Changing an antibody Fv at its interface with the antiterminator Rof

The target was Rof, a transcriptional antiterminator from Xanthomonadaceae: MRTEHEYRPISCDFHDLLEASATQRRTAQFEVRDADGELRTLSARITDIQTRDDGEYALLDRDEEVRLDRIVSIDGARQSDYPD

The starting antibody Fv was: VH: QVQLVQSGAEVKKPGASVKVSCKAFGYTFTDKSIHWVRQAPGQGLEWVGWIRPYTGETNYAQKFQGRVTMTRDTSISTAYMELSRLRSDDTAVYYCARRREFSTGLAIWGQGTMVTVSS VL: DIQMTQSPSSVSASVGDRVTIACRASESIYNFLNWYQQRPGKAPQLLIYAASTLHSGVPSRFSGSGSGTDFTLTINSLQPEDFATYYCQQDYDSPLTFGGGTKLEIK

Predicted complex (target, then binder):
């Protein structure tokens, strides 16, 4: 079943926010778009950011991981507000 | 087709260990965490923990900390749960399960492995 | 740990009836609540996630509602295949925890 689009790298400025959050090891509030297109909110800490063949992923302190272009916001900072 | 296939039933004595396997089919094994959930006969569901196959990172319910070890072998797309120092109240069906996608709950389950602990 | 309390523990109903099952969390879990159906001798099957979203292939007679601490599963017009045990499960914080289950029996 295909519902995923090809990965589009996020802006450097938004990437820097995610890196800073991971470096500070703090729990953040995320809005994430799931594979069904539904907006999900969660509280999590980024434990690592990994580059894979199909994009970059944030590993969370939960069982889950999220491709960076699926992150709508972190602590109220919206990805759409950070043009490349 | 995505599926999880578990090893067969086990009968063990108190004090022994058991290692249950969960082989993944139909997807890239390292893409999704594997959860383990058990159910004693006639009882409800109890979460044991998860393993992230990409890294080997694990998270265990405190109740099992010190007795459970979750591992995986990515070359054969298989996750394992080992429970040591077994006692009679560890008798249960042990399931592996995964999410379909981010935050969807546990949508895909193995068939379960009955572990019986009796003297 | 977040405790999940289901009520009732069992219910007897007839084909065609409407049944509601309640689930309460010991602290707010927002909408991180899943519902599972388990038939005898089978693995659980996901019905609903995010409190109210039907999993793919689940009949529309199933619905979920609630947020925070109080949640409800509703089954409209019961069918013979709906006689099973139902579990809620919080998906907010580790350890993941299940309600004690509700056994739905034919009257």
């Amino acid at each position: 079943m295909r519902t995923e689009h090809e990965y589009r790298p996020i802006s450097c400025d938004f990437h820097d926010l995610l890196e800073a959050s991971a470096t500070q090891r703090r729990t953040a509030q995320f809005e994430v778009r799931d594979a069904d297109g539904e907006l999900r909110t969660l509280s999590a800490r980024i434990t690592d950011i990994q580059t894979r063949d199909d994009g970059e992923y944030a590993l969370l302190d939960r069982d889950e991981e999220v491709r960076l272009d699926r992150i709508v916001s972190i602590d109220g900072a919206r990805q759409s507000d950070y043009p490349d | 087709q995505v599926q999880l296939v578990q090893s067969g039933a086990e009968v063990k004595k108190p004090g022994a260990s058991v290692k249950v396997s969960c082989k993944a089919f139909g997807y890239t094994f390292t893409d999704k965490s594997i959860h383990w959930v058990r159910q004693a006969p006639g009882q409800g569901l109890e979460w044991v923990g998860w393993i992230r196959p990409y890294t080997g990172e694990t998270n265990y319910a405190q109740k099992f900390q010190g007795r459970v070890t979750m591992t995986r072998d990515t070359s054969i797309s298989t996750a394992y749960m080992e429970l040591s120092r077994l006692r009679s109240d560890d008798t249960a069906v042990y399931y592996c399960a995964r999410r379909r996608e981010f935050s969807t709950g546990l949508a895909i389950w193995g068939q379960g492995t009955m572990v019986t602990v009796s003297s | 740990d977040i405790q999940m309390t289901q009520s009732p523990s069992s219910v007897s109903a007839s084909v065609g009836d409407r049944v509601t099952i309640a689930c309460r969390a010991s602290e707010s879990i927002y909408n991180f609540l899943n519902w599972y159906q388990q038939r005898p001798g089978k693995a659980p099957q996901l019905l609903i996630y995010a409190a109210s979203t039907l999993h793919s292939g689940v009949p529309s007679r199933f619905s979920g509602s609630g947020s925070g601490t109080d949640f409800t599963l509703t089954i409209n017009s019961l069918q013979p295949e709906d006689f099973a045990t139902y579990y809620c499960q919080q998906d907010y914080d580790s350890p993941l925890t299940f309600g004690g289950g509700t056994k739905l029996e034919i009257k």

The site covered several strands of Rof and the loops joining them. One stretch, target R62, D63, E64 and E65, was charged and mostly acidic. Beside it lay the hydrophobic target residues V32, L42 and V66, with D34, D36, R40 and S43 providing polar groups nearby. All structures and all shifts in binding described here were computed for each variant, not measured. Residues are numbered sequentially along each chain, not by an antibody scheme, and each design was built on and compared with the best so far, called the baseline.

The first design was heavy-chain S103D in CDR-H3. The serine lay against target R40 and made backbone hydrogen bonds to R40 and E64. Predicted binding was reduced. The aspartate kept the bond to E64, touched L42 and formed a salt bridge with R62, but its negative charge sat near that of E64, and light-chain F32 lost contact with target T41. Repulsion from E64 may have outweighed the new salt bridge.

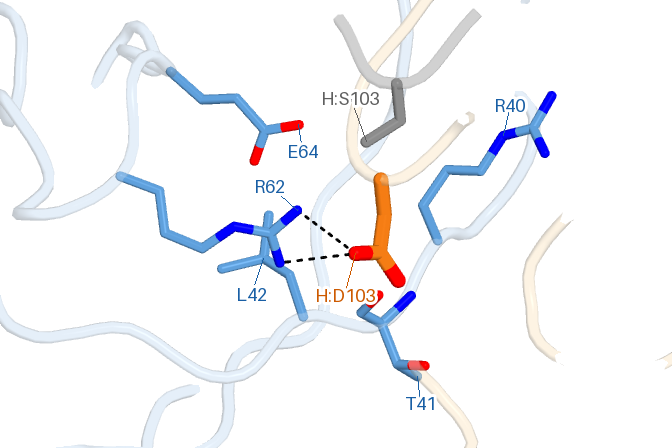
Heavy-chain S103D, with the old side chain in gray, the new one in orange and target R40, L42, R62 and E64 in blue. Dashes in these pictures mark polar contacts in a single prediction; a bond that most other predictions lack is treated as absent in the text.

Heavy-chain W50R replaced a CDR-H2 tryptophan that rested against target R62 and D63. This design was predicted to bind much more weakly. The complex could not be modelled reliably, so there were no new contacts to read. Plausibly the change removed a broad supporting surface while placing a positive charge beside target R62.

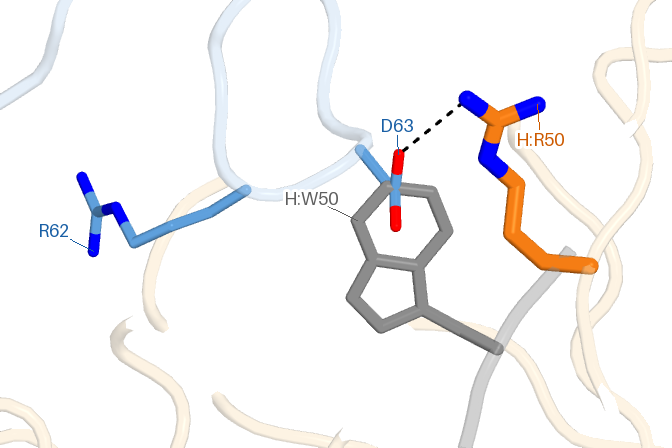
Heavy-chain W50R with target R62 and D63.

Light-chain D91I changed a CDR-L3 aspartate that had a backbone hydrogen bond to target R62. Predicted affinity was far lower, again without a trustworthy binding arrangement. A backbone bond could in principle survive the swap, so the likelier problem was trading a negative charge near the arginine for a branched hydrophobic group.

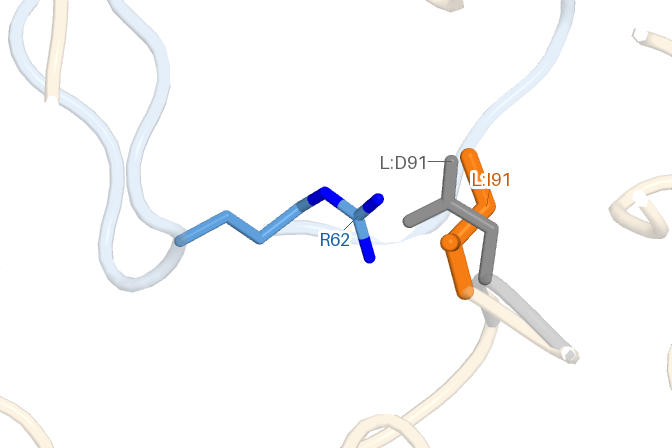
Light-chain D91I, laid onto the earlier design's pose, with target R62.

Heavy-chain F102L altered the CDR-H3 residue that sat against target V32, L42 and E64. It was predicted to bind more tightly and became the baseline. Leucine kept V32 and E64 but gave up L42, and neighbouring heavy-chain E101 gained contact with target D34. Heavy-chain D31 and R100 also came near like charges, target E4 and R40 respectively. The smaller side chain may have fitted the patch more easily, though this mixed set of contacts did not clearly explain the gain.

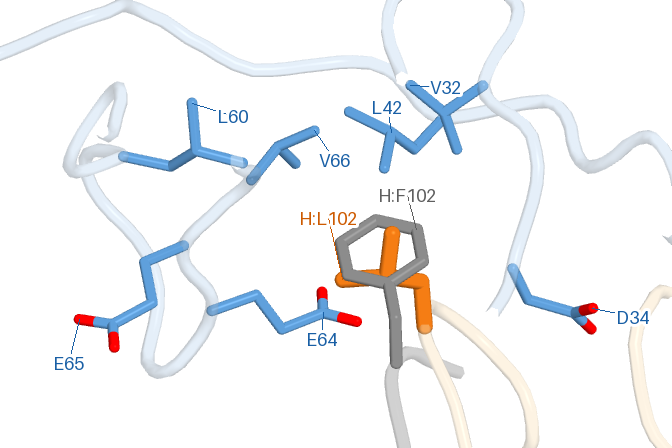
Heavy-chain F102L with target V32, D34, L42, E64 and V66.

Next came heavy-chain S103A. With L102 in place, the serine's contact was a backbone hydrogen bond to target E64. Predicted binding improved, and the baseline now carried F102L+S103A. Alanine preserved that bond and added contact with target L42, while heavy-chain D31 no longer sat near target E4. A small nonpolar side chain probably suited a spot between a leucine and a glutamate better than serine or aspartate had.

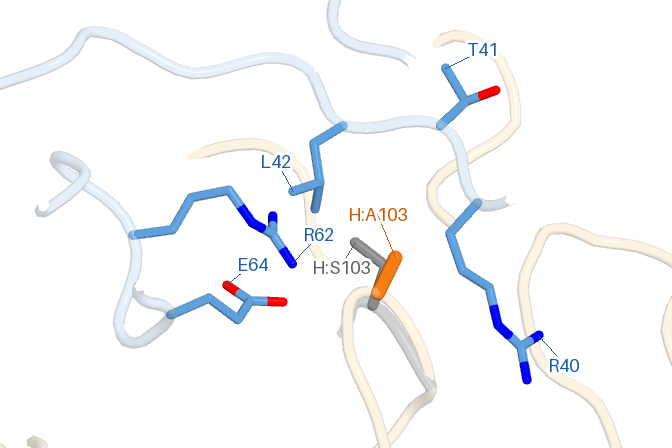
Heavy-chain S103A with target R40, L42, R62 and E64.

Heavy-chain D31W put a large aromatic residue into CDR-H1, where the aspartate touched target R2. Predicted binding was essentially unchanged, and the change was not kept. The tryptophan leaned on target E4 instead, apparently exchanging one peripheral contact near the N-terminus for another of similar value.

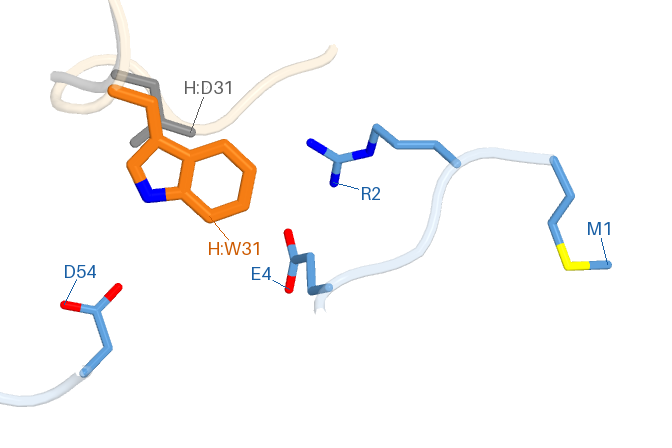
Heavy-chain D31W with target M1, R2, E4 and D54.

Light-chain F32H changed a CDR-L1 phenylalanine lying against target L42 and S43. Predicted affinity was lower. Histidine retained both contacts and added hydrogen bonds to the backbone and side chain of S43, so the contacts alone did not account for the loss. One possibility is that those bonds did not repay the cost of taking a smaller, more polar ring out of water.

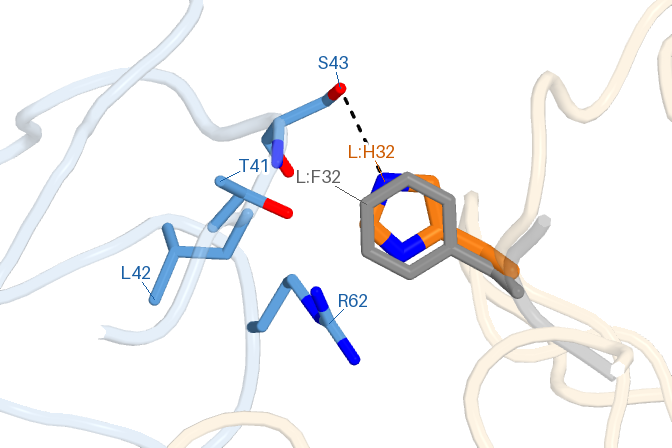
Light-chain F32H with target T41, L42, S43 and R62.

The next design combined heavy-chain D31E+L102P with light-chain F32Y. In the baseline, D31 touched target R2, L102 sat against target V32, E64 and V66, and F32 met target L42 and S43. The combination was predicted to be very damaging. The antibody shifted on the target, E31 had no stable contact, and P102 only grazed target R40 and E64. Y32 lay against target L42 and S43 and hydrogen-bonded to their backbones, but light-chain D91 lost the salt bridge it had by then formed with target R62. Proline was a reasonable suspect, since it restricts the backbone and had left the hydrophobic patch, but it was not tested alone.

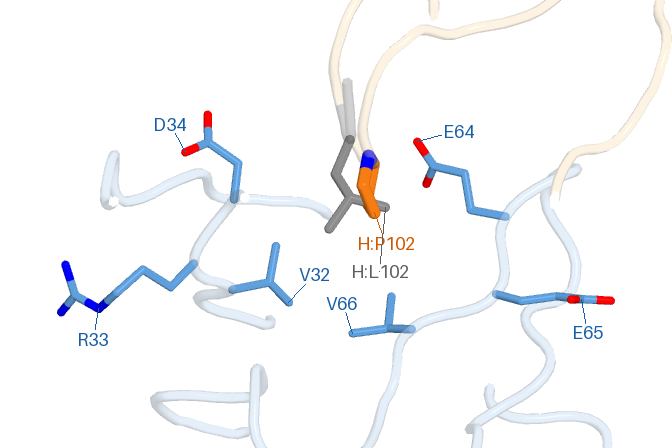
Heavy-chain L102P with target V32, D34, E64 and V66.

Heavy-chain D31E+R99T+R100Y changed the aspartate beside target R2 along with two CDR-H3 arginines. R99 formed salt bridges with target D63 and E64, and R100 with target D36, although each also lay near a target arginine. Predicted binding was sharply reduced. E31 only brushed R2, T99 hardly reached D63 and E64, and Y100 found no lasting partner. Losing the charge pairs with this acidic surface was the likely cause, though the separate contributions could not be told apart.

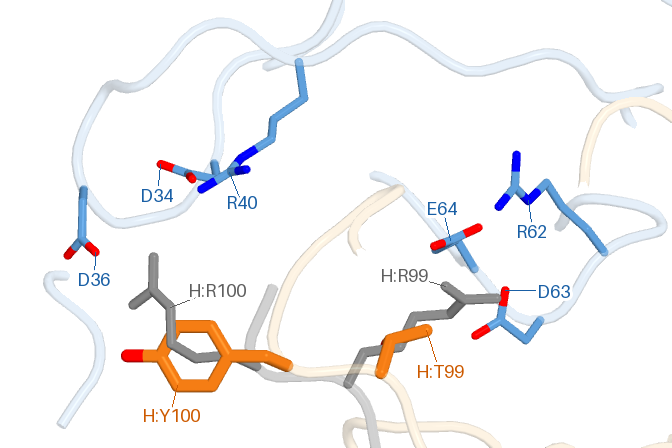
Heavy-chain R99T+R100Y with target D36, R40, R62, D63 and E64.

Heavy-chain R52N shortened a CDR-H2 arginine that hydrogen-bonded to the backbone of target L60, R62, D63 and E64 and made a salt bridge with E65. The design was predicted to bind far more weakly. Asparagine managed only a hydrogen bond to E65, and light-chain D93 ended up near the like charge of target D61. The short, neutral amide presumably lacked the reach and the hydrogen-bond donors to hold the loop's backbone.

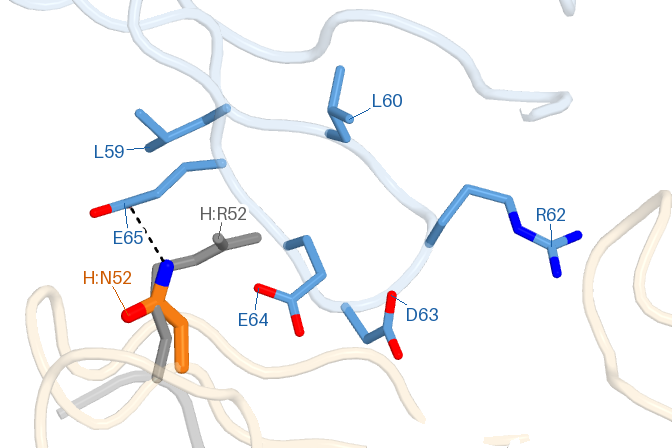
Heavy-chain R52N with target L60, R62, D63, E64 and E65.

Light-chain Y30D replaced a CDR-L1 tyrosine with no consistent target contact. It was predicted to be tolerated, with no clear gain, so the baseline stayed. The aspartate did not engage the target either. Light-chain Y92 lost its contact with target S43, which suggested that this contact mattered little.

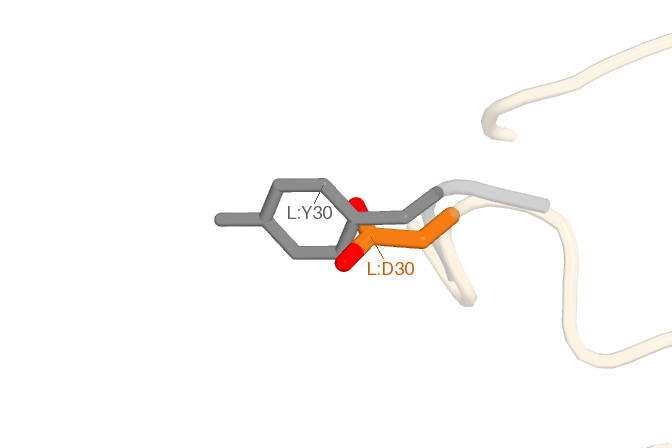
Light-chain Y30D, with no target residue near enough to be drawn.

Heavy-chain R52Y put an aromatic ring in place of the arginine that held the target loop's backbone and paired with target E65. Predicted affinity was much lower, and no dependable placement of the antibody emerged. Together with the asparagine result, this suggested that neither bulk nor a neutral polar group could stand in for the charged guanidinium.

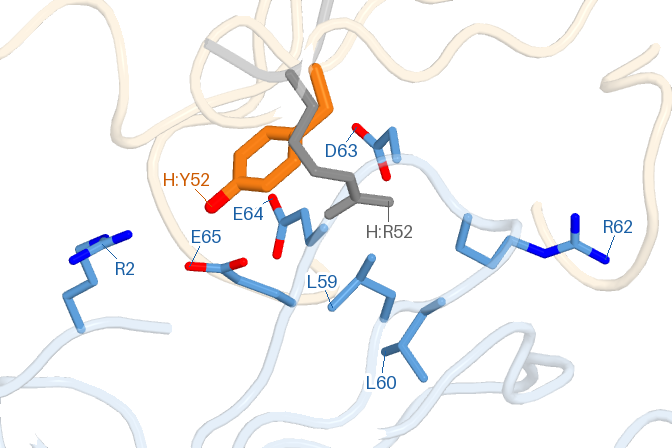
Heavy-chain R52Y with target L59, L60, R62, D63, E64 and E65.

Heavy-chain T30L changed a CDR-H1 threonine that only just reached target E65. Predicted binding stayed about the same, and threonine was retained. Leucine made the same marginal contact, as might be expected at the rim of an interface.

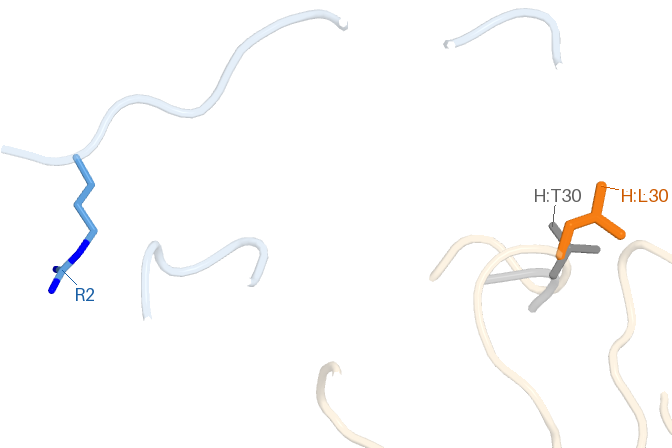
Heavy-chain T30L with target R2.

Another design joined heavy-chain D31G to light-chain F32Y+D93S. Beforehand, D31 touched target R2, F32 lay against target L42 and S43, and D93 in CDR-L3 had no regular partner. The set was predicted to be advantageous, and all three changes entered the baseline. Y32 hydrogen-bonded to the backbone of target S43 and rested against R62, G31 grazed target E65, and S93 stayed free of the target. Some packing disappeared: heavy-chain A103 with target L42, light-chain Y49 with target R40, and light-chain Y92 with target S43. The tyrosine's contacts may have helped, as may removing two negative charges near an acidic site, but no single change could be credited.

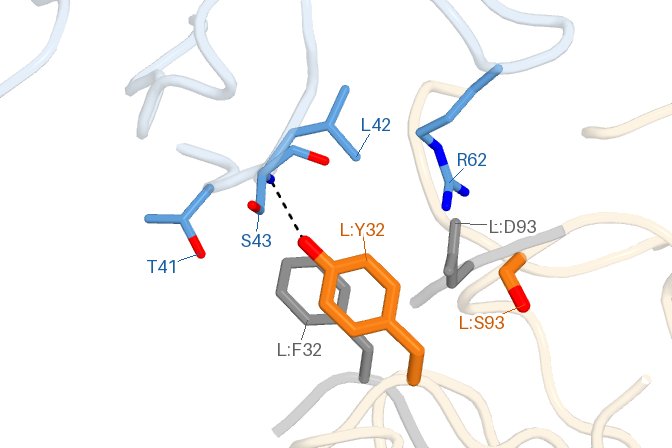
Light-chain F32Y+D93S with target T41, L42, S43 and R62.

Heavy-chain T104W enlarged a CDR-H3 residue that made only glancing contact with target R40. Predicted binding was greatly reduced. The tryptophan reached target L42 and heavy-chain E101 gained contact with target A35, which left the loss unexplained by contacts. The large ring may have crowded the loop out of its preferred shape.

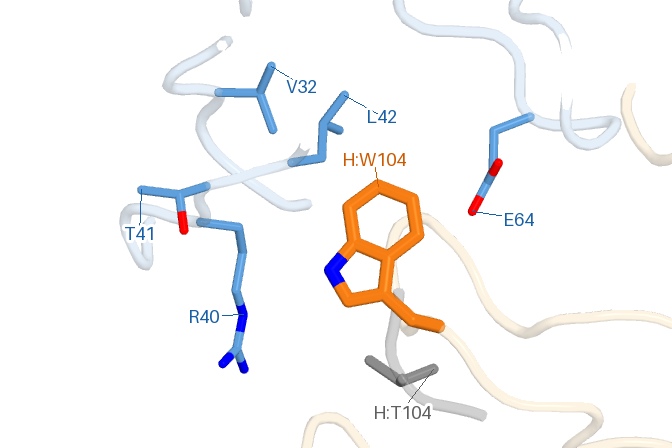
Heavy-chain T104W with target V32, R40, L42 and E64.

Heavy-chain L102K introduced a charge where leucine nestled against target V32, E64 and V66. This was predicted to be highly damaging, and the complex could not be placed with confidence. Although target E64 offered a possible partner, burying a lysine against the valines was probably too costly at a position that had accepted phenylalanine and leucine.

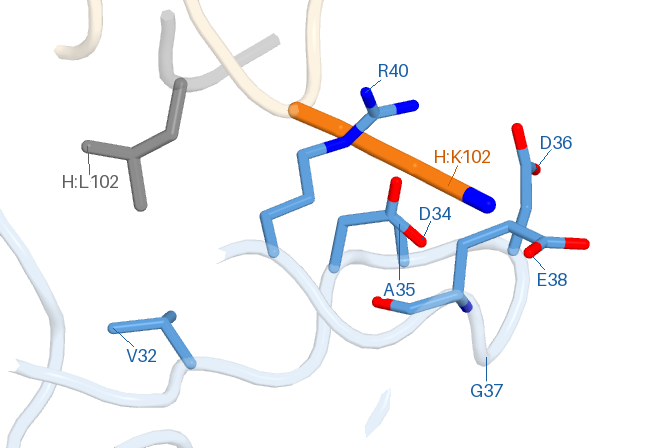
Heavy-chain L102K, laid onto the earlier design's pose, with target V32, D34, D36 and R40.

Heavy-chain E101K+A103L was tried together with light-chain Y49K. E101 touched target D34 and sat near the negative charges of D34 and D36, A103 had its backbone bond to target E64, and the framework residue Y49 hydrogen-bonded to target R40. Predicted affinity was far lower. K101 formed a salt bridge with target D36, and L103 kept the E64 bond while adding contacts with target R40 and L42, but K49 had no stable contact. Light-chain Y32 moved its hydrogen bonding from the backbone of target S43 to that of T41 and L42. Crowding at position 103 or the loss of Y49 may have outweighed the new charge pair, though the changes were not separated.

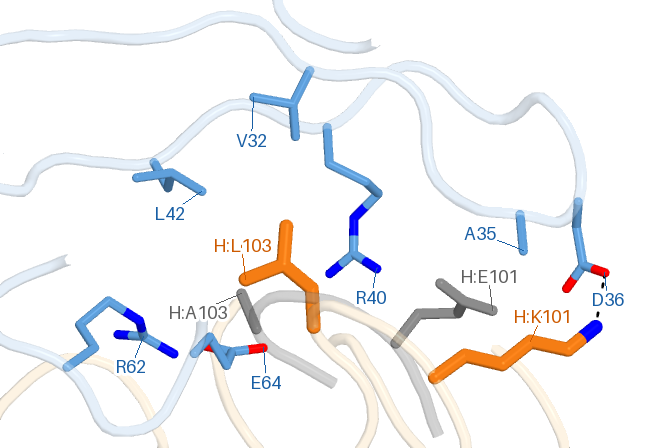
Heavy-chain E101K+A103L with target D36, R40, L42 and E64.

The best design overall carried heavy-chain D31G+F102L+S103A and light-chain F32Y+D93S. It was predicted to bind much more tightly than the starting Fv, with a confidently modelled interface. Its sequence was: VH: QVQLVQSGAEVKKPGASVKVSCKAFGYTFTGKSIHWVRQAPGQGLEWVGWIRPYTGETNYAQKFQGRVTMTRDTSISTAYMELSRLRSDDTAVYYCARRRELATGLAIWGQGTMVTVSS VL: DIQMTQSPSSVSASVGDRVTIACRASESIYNYLNWYQQRPGKAPQLLIYAASTLHSGVPSRFSGSGSGTDFTLTINSLQPEDFATYYCQQDYSSPLTFGGGTKLEIK

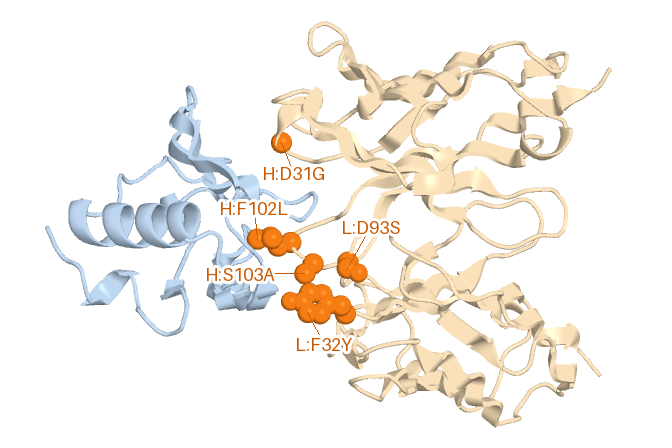
The whole final complex, with the target in pale blue, the antibody in pale orange and the side chains that differ from the start as orange spheres.

Above all, the predictions favored a binder that matched the target's R62 to E65 stretch. That meant arginine at heavy-chain 52 for the loop backbone and E65, tryptophan at heavy-chain 50 against R62 and D63, and aspartate at light-chain 91 opposite R62. Heavy-chain R99 paired with target D63 and E64, although it was only replaced in a combination. Heavy-chain S33 and H35 also hydrogen-bonded to target D63 and were never varied.

Next to that polar core, the predictions favored modest nonpolar side chains: leucine at heavy-chain 102 against target V32 and V66, and alanine at heavy-chain 103. Light-chain 32 did better with phenylalanine than histidine, and tyrosine there belonged to the best combination, which also removed two peripheral aspartates. Heavy-chain 30 and 31 and light-chain 30 accepted quite different residues. What the predictions argued against was replacing the core residues, putting lysine at heavy-chain 102 or aspartate at 103, adding a bulky ring at heavy-chain 104, and probably placing proline at 102. Added contacts alone were a poor guide, since several designs gained them and were still predicted to bind more weakly.